# Supplementary Note: Sequential Substitutions in a Minibinder Against YlxQ

The target is the putative ribosomal protein YlxQ from Bacillota, and the binder is a 65-residue minibinder.

Target sequence: MIGLAIKAGAAATGTAGCITKIKNNRIMLVFMADDCSKNTREKILSAVKNKNIEISEMFSKEQLGSIIGKEEISVIGISDKNFAKGISDKITEEN

Starting binder sequence: SAALEFVRFLMERGGFSAVEAMLVLVRVKNRKMSREEERAFVRKNFPDDPEARRRAREFFEEVRA

Every structure and every gain, loss or tie described here was computed; none was measured.

## Round 1: V24I

The substitution V24I left predicted binding about the same, so the starting design remained the current lead. Binder V24, in helix 2, had no steady contact with the target. The isoleucine that replaced it made only a light contact with target I87. Both side chains are nonpolar and differ by a single methylene group, which probably explains why so little changed.

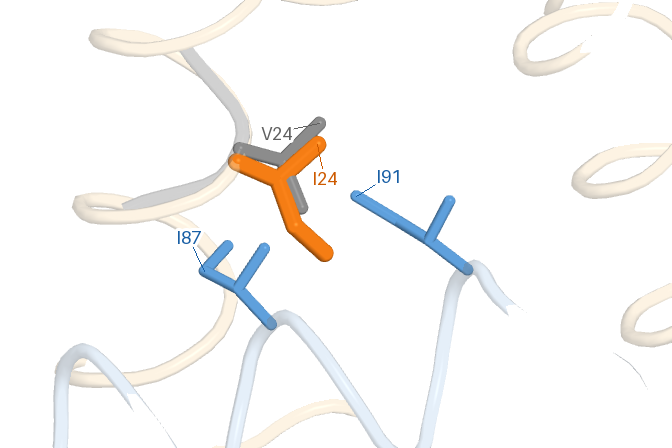
Close-up of V24I with target residues I87 and I91; the old side chain is gray, the new one orange and the target's residues blue. In every panel, a dashed line is a polar contact in that particular model; a bond that most other predictions lack is treated as absent in the text.

## Round 2: M33K and N45M

M33K and N45M, made together, produced no clear change in predicted binding, and neither was kept. Binder M33, in a loop, had rested against target I91, while the side chain of N45, in helix 3, had hydrogen-bonded to the backbone of target K90. Both contacts disappeared. The predicted contacts do not show why losing them cost so little, and the pairing could hide opposing effects.

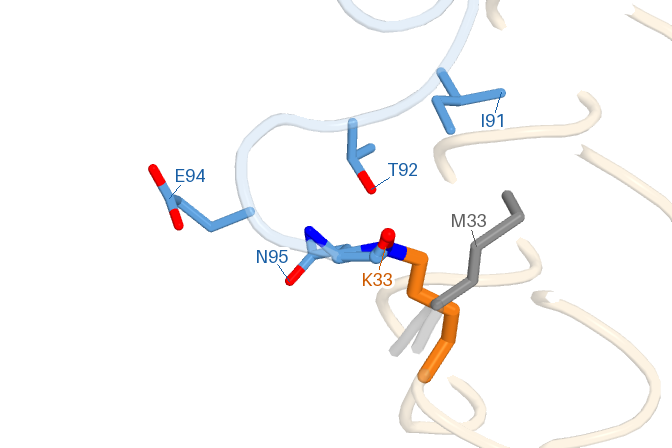
Close-up of M33K with target residues I91, T92, E94 and N95.

## Round 3: L4V

With L4V, predicted binding was weaker, and the substitution was dropped. Binder L4, in helix 1, had lain against target F59, Q63 and I67. The valine kept F59 and Q63 but lost I67. In helix 2, A18 also lost its contact with I67, V19 with target I6, and M22 with target I76. New hydrogen bonds from S1 and K44 did not make up the difference. A likely reason is that valine is too short to fill the space leucine had occupied.

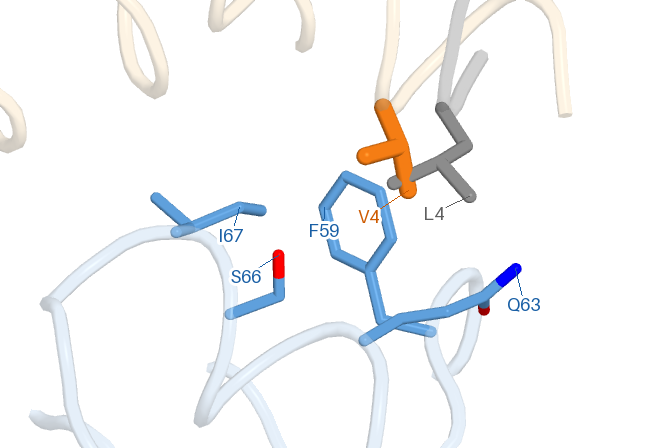
Close-up of L4V with target residues F59, Q63, S66 and I67.

## Round 4: E20N and K44R

E20N and K44R together gave predicted binding on a par with the current lead, which stayed in place. In helix 2, binder E20 had contacted target F83, I87 and K90; N20 retained only I87. In helix 3, K44 had touched K90 and hydrogen-bonded to the backbone of D89. R44 instead formed a salt bridge with target E93. That new charge pairing may have offset the contacts lost at position 20, though the two effects were not separated.

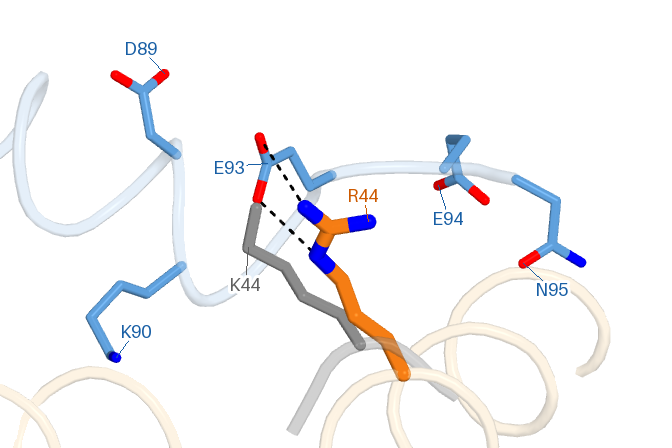
Close-up of K44R with target residues D89, K90, E93, E94 and N95.

## Round 5: L4F and M11Q

The pair L4F and M11Q made predicted binding stronger and became the current lead. Both residues lie in helix 1. F4 held the leucine's contacts with target F59, Q63 and I67 and added S66. M11 had made only slight contact with I67, whereas the side chain of Q11 hydrogen-bonded to that residue's backbone. Elsewhere, binder R8 gained a hydrogen bond to the backbone of S66, and R27 reached I91. The larger aromatic side chain at position 4 plausibly helped by covering more nonpolar surface, but the share owed to each substitution is unknown.

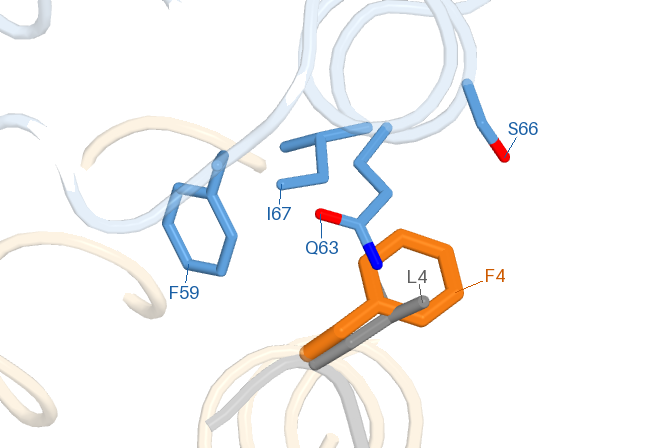
Close-up of L4F with target residues F59, Q63, S66 and I67.

## Round 6: F41L

F41L gave stronger predicted binding and was carried forward. Binder F41, in helix 3, had lain against target I91; L41 made only light contact with K90 and I91. The local contact therefore shrank, while changes appeared in helix 2: V24 and R27 both came to rest on target I87, and V19 exchanged F83 for N82. The smaller side chain may have let the binder settle closer around I87, although E20 lost its own contact there.

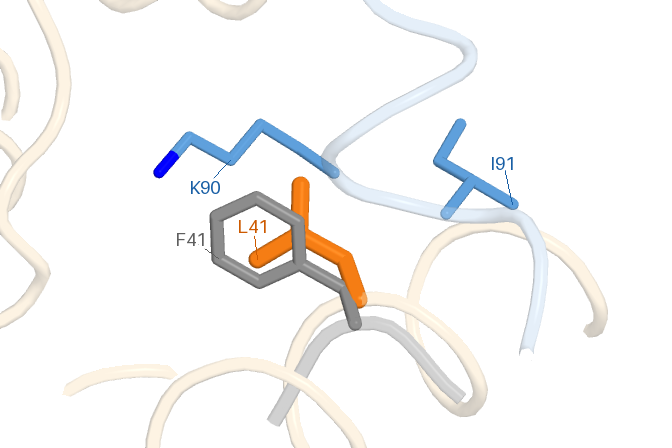
Close-up of F41L with target residues K90 and I91.

## Round 7: G15K and L41E

Combining G15K with L41E made predicted binding much weaker, and both were rejected. G15, in a loop, had lightly touched target K90, and L41 had done the same to K90 and I91. Neither replacement held a steady contact. The modelled binder shifted on the target, and F16 and E20 both lost K90. A charged glutamate is a poor partner for nonpolar I91, which may have contributed, but G15K cannot be excluded as a cause.

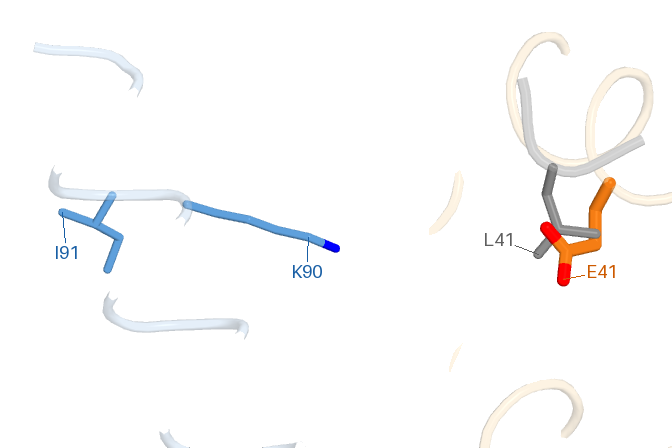
Close-up of L41E with target residues K90 and I91.

## Round 8: G14H and F16M

G14H and F16M together brought a large drop in predicted binding, leaving the current lead unchanged. G14, at the end of helix 1, had brushed target K90, and F16, in the following loop, had lain against it. H14 and M16 made no steady contact, and the binder's modelled position moved. V24 lost I87 and E37 lost I91, despite new contacts from M22 to I76 and L23 to I78. Losing the aromatic ring beside the K90 side chain is a plausible cause, with G14H a possible contributor.

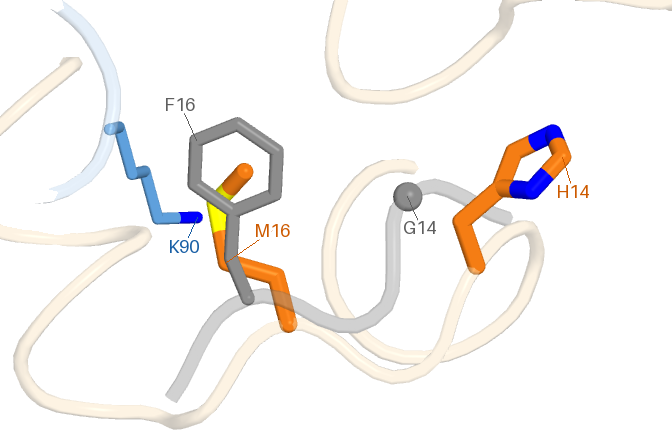
Close-up of G14H and F16M with target residue K90.

## Round 9: V7L

V7L weakened predicted binding and was not adopted. Binder V7, in helix 1, had rested on target I67. The longer leucine kept that contact and added F59, while M22 gained I76. On contacts alone this looks like an improvement, so they do not explain the result.

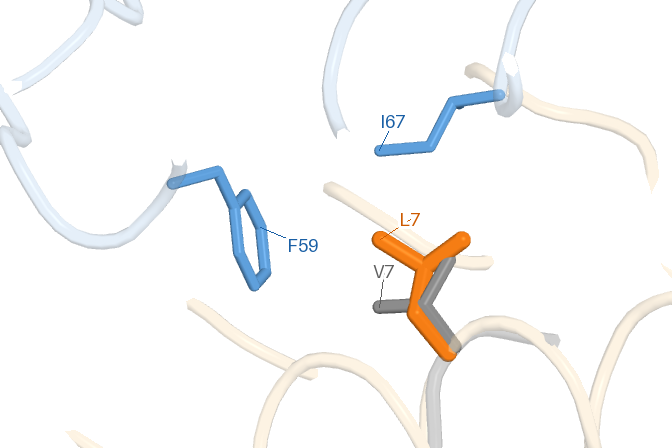
Close-up of V7L with target residues F59 and I67.

## Round 10: V24K

The single substitution V24K made predicted binding far weaker, and valine was retained. In the current lead, binder V24 lay against target I87. K24 made no steady contact with the target. Nearby, F16 and E20 lost their contacts with K90, including E20's salt bridge. The likely problem is that lysine placed a charge where a nonpolar side chain had met nonpolar I87.

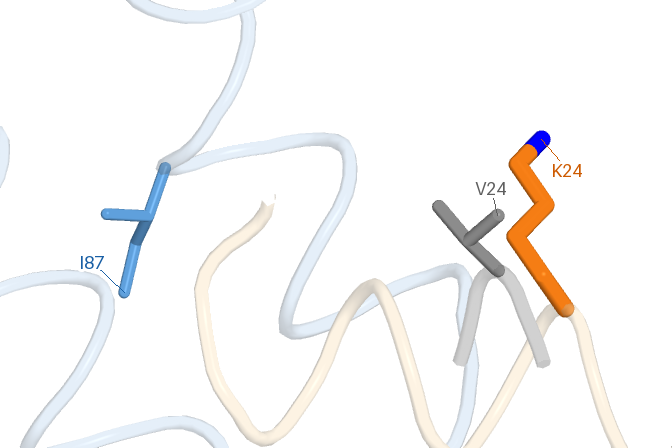
Close-up of V24K with target residue I87.

## Round 11: A18Q and N45K

A18Q and N45K together sharply weakened predicted binding, and neither was kept. Binder A18, in helix 2, had sat against target I67; N45, in helix 3, had touched K90 and hydrogen-bonded to its backbone. The model did not place the altered binder reliably, so its new contacts cannot be read. Glutamine is larger and more polar than alanine, a plausible difficulty beside I67, but N45K may also have contributed.

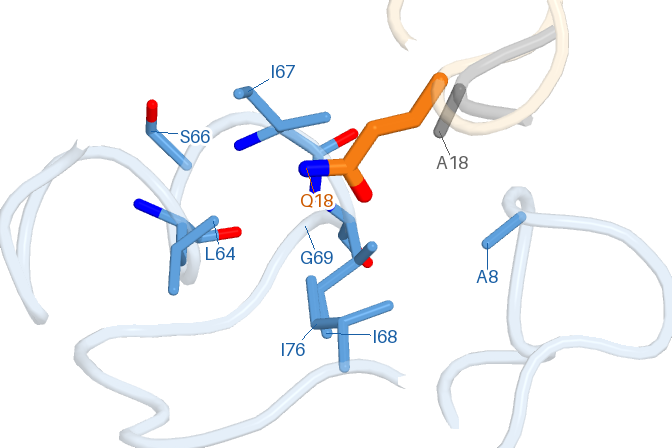
Close-up of A18Q, with the variant laid onto the earlier design's pose, and target residues A8, L64, S66, I67, I68, G69 and I76.

## Round 12: R8M and L25A

R8M and L25A, introduced together, strengthened predicted binding and entered the current lead. In helix 1, binder R8 had hydrogen-bonded to the backbone of target S66; M8 instead lay against I67. In helix 2, L25 had rested on M58 and F59, and A25 only grazed them. V7 gained F59, M22 gained I76 and V26 gained M58, while V19, L23 and V26 each lost a contact. Methionine's nonpolar side chain suits I67, a possible source of the gain, but the substitutions were not tested apart.

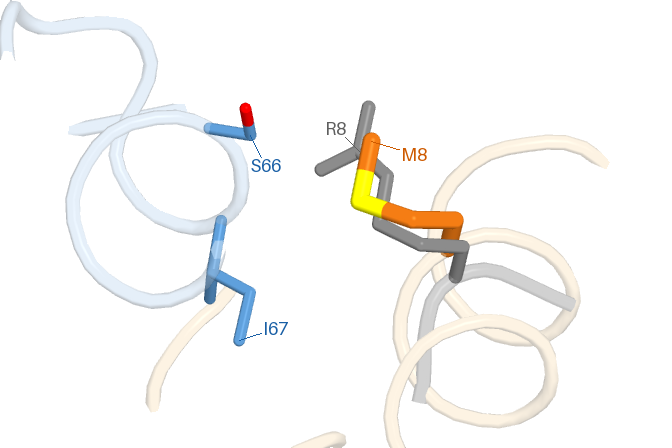
Close-up of R8M with target residues S66 and I67.

## Round 13: S1R and A3V

The combination of S1R and A3V made predicted binding much weaker and was discarded. Binder S1, at the start of the chain, had lightly touched target Q63, a contact that R1 did not keep. In helix 1, V3 still lay against F59, as A3 had. These small differences do not account for so large a loss, nor do they show which substitution was responsible.

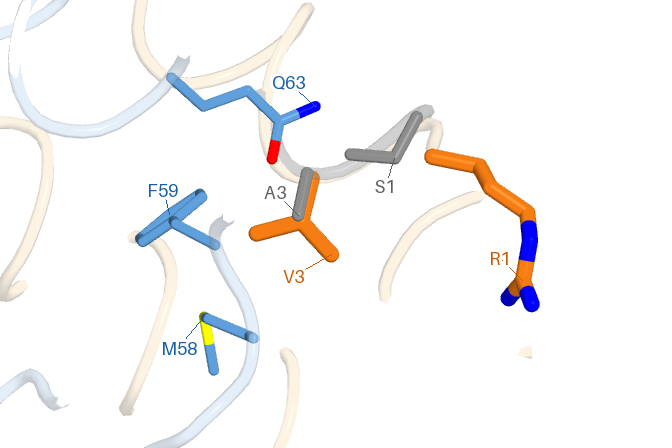
Close-up of S1R and A3V with target residues M58, F59 and Q63.

## Round 14: L23M

L23M left predicted binding essentially level, and leucine stayed. Binder L23, in helix 2, had rested on target G86. M23 kept that contact and added N82 and F83. The two side chains are similar in size and both nonpolar, which probably made the exchange tolerable; the additional contacts brought no clear predicted benefit.

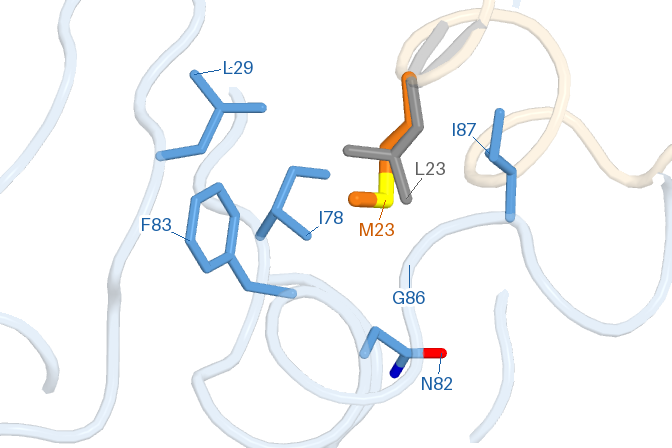
Close-up of L23M with target residues L29, I78, N82, F83, G86 and I87.

## Round 15: L23R and K44E

L23R plus K44E yielded weaker predicted binding, so the current lead was left as it was. R23 gave up G86 for slight contacts with target L29, I78 and D80. In helix 3, K44 had touched K90 and T92 and hydrogen-bonded to the backbones of D89 and T92; E44 held none of these. V24, R27 and M33 also lost I87. Reversing the charge at position 44, near the target's acidic D89 and E93, may have hurt, but L23R could share the blame.

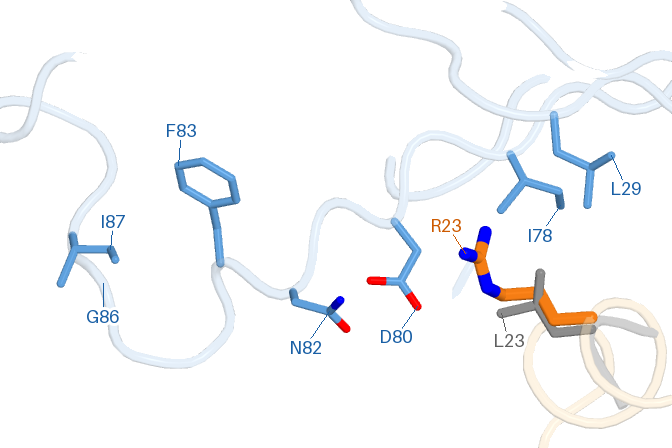
Close-up of L23R with target residues L29, I78, D80, N82, F83, G86 and I87.

## Round 16: R27K

For R27K, predicted binding was about equal to that of the current lead, and arginine was retained. Binder R27, in helix 2, had lain against target I87, and K27 did the same. Both residues are long and positively charged, a likely reason for the similar result.

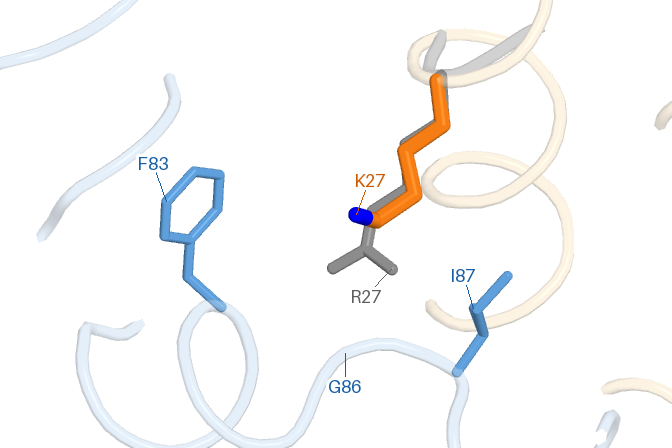
Close-up of R27K with target residues F83, G86 and I87.

## Round 17: S1V and F16V

S1V and F16V together caused a large loss in predicted binding and were turned down. V1 lost the light contact with target Q63, and V16 lost K90, against which F16 had rested. In helix 2, L23 exchanged G86 for F83, and V24 lost I87, as did M33 in the loop that follows. Valine offers no aromatic ring to lie beside K90, a plausible reason for the loss, although S1V was not tested separately.

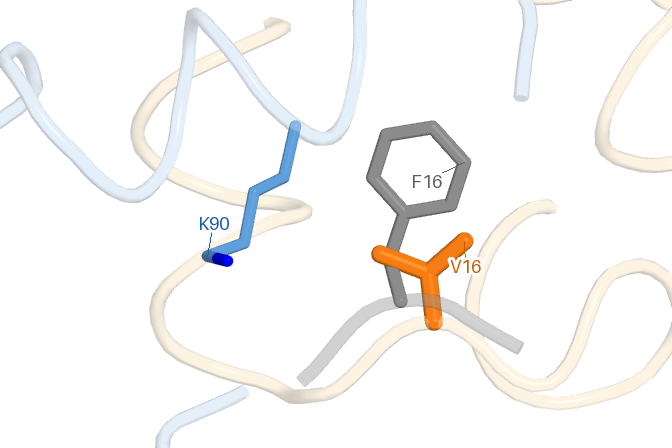
Close-up of F16V with target residue K90.

## Round 18: S1D and F4Y

S1D and F4Y together gave weaker predicted binding, and neither was accepted. D1 made slight contacts with target M58 and Q63. Y4 kept all of F4's contacts: F59, Q63, S66 and I67. E20 gained G86 and L23 gained F83, while M33 lost I87. Tyrosine's added hydroxyl may be unwelcome in this largely nonpolar area, but S1D could equally have mattered.

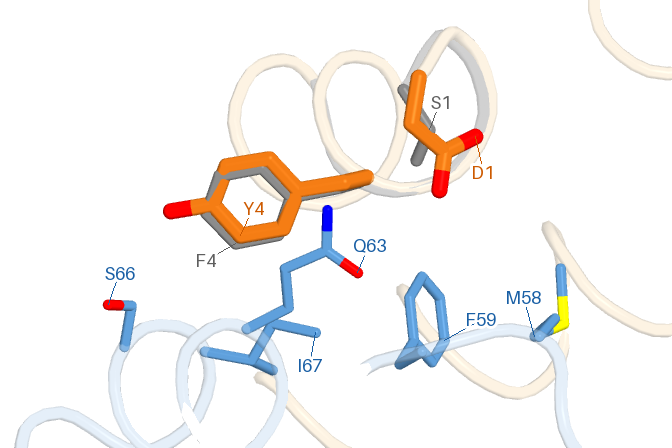
Close-up of S1D and F4Y with target residues M58, F59, Q63, S66 and I67.

## Final design: L4F, R8M, M11Q, L25A and F41L

The best design overall was the lead from the R8M and L25A round. It carries five substitutions, and its predicted binding is far stronger than the starting design's.

Final binder sequence: SAAFEFVMFLQERGGFSAVEAMLVAVRVKNRKMSREEERALVRKNFPDDPEARRRAREFFEEVRA

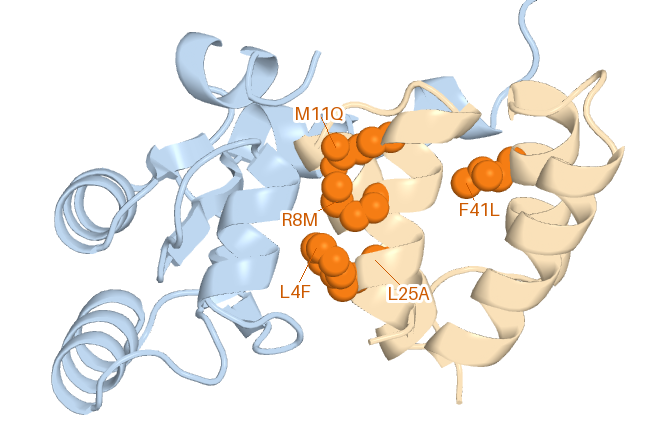
The whole final complex, with the target pale blue, the binder pale orange and the side chains that differ from the start shown as orange spheres.

## What this target wants from a binder

The predictions favor a nonpolar helix 1 surface against target F59 and I67. Position 4 is best served by phenylalanine: valine was worse than leucine, and tyrosine fell short in a paired test. Position 7 favors valine over leucine, so more contact is not always better. M8 and Q11 belong to favorable pairs, but their separate contributions remain unknown.

In helix 2, position 24 should stay nonpolar to meet target I87; valine and isoleucine were comparable, while lysine was strongly disfavored. Position 23 accepts leucine or methionine, and position 27 accepts arginine or lysine. Small A18 beside I67 and I68 looks worth keeping, though its only test was paired.

Around target K90, the predictions favor phenylalanine at position 16, since both pairs that removed it did much worse. A positive charge at position 44 is the safer choice near D89 and E93, and leucine is preferred to phenylalanine at position 41. The patterns to avoid are charge facing I87 and, more tentatively, acidic residues at positions 41 and 44 or substitutions at A3 and S1.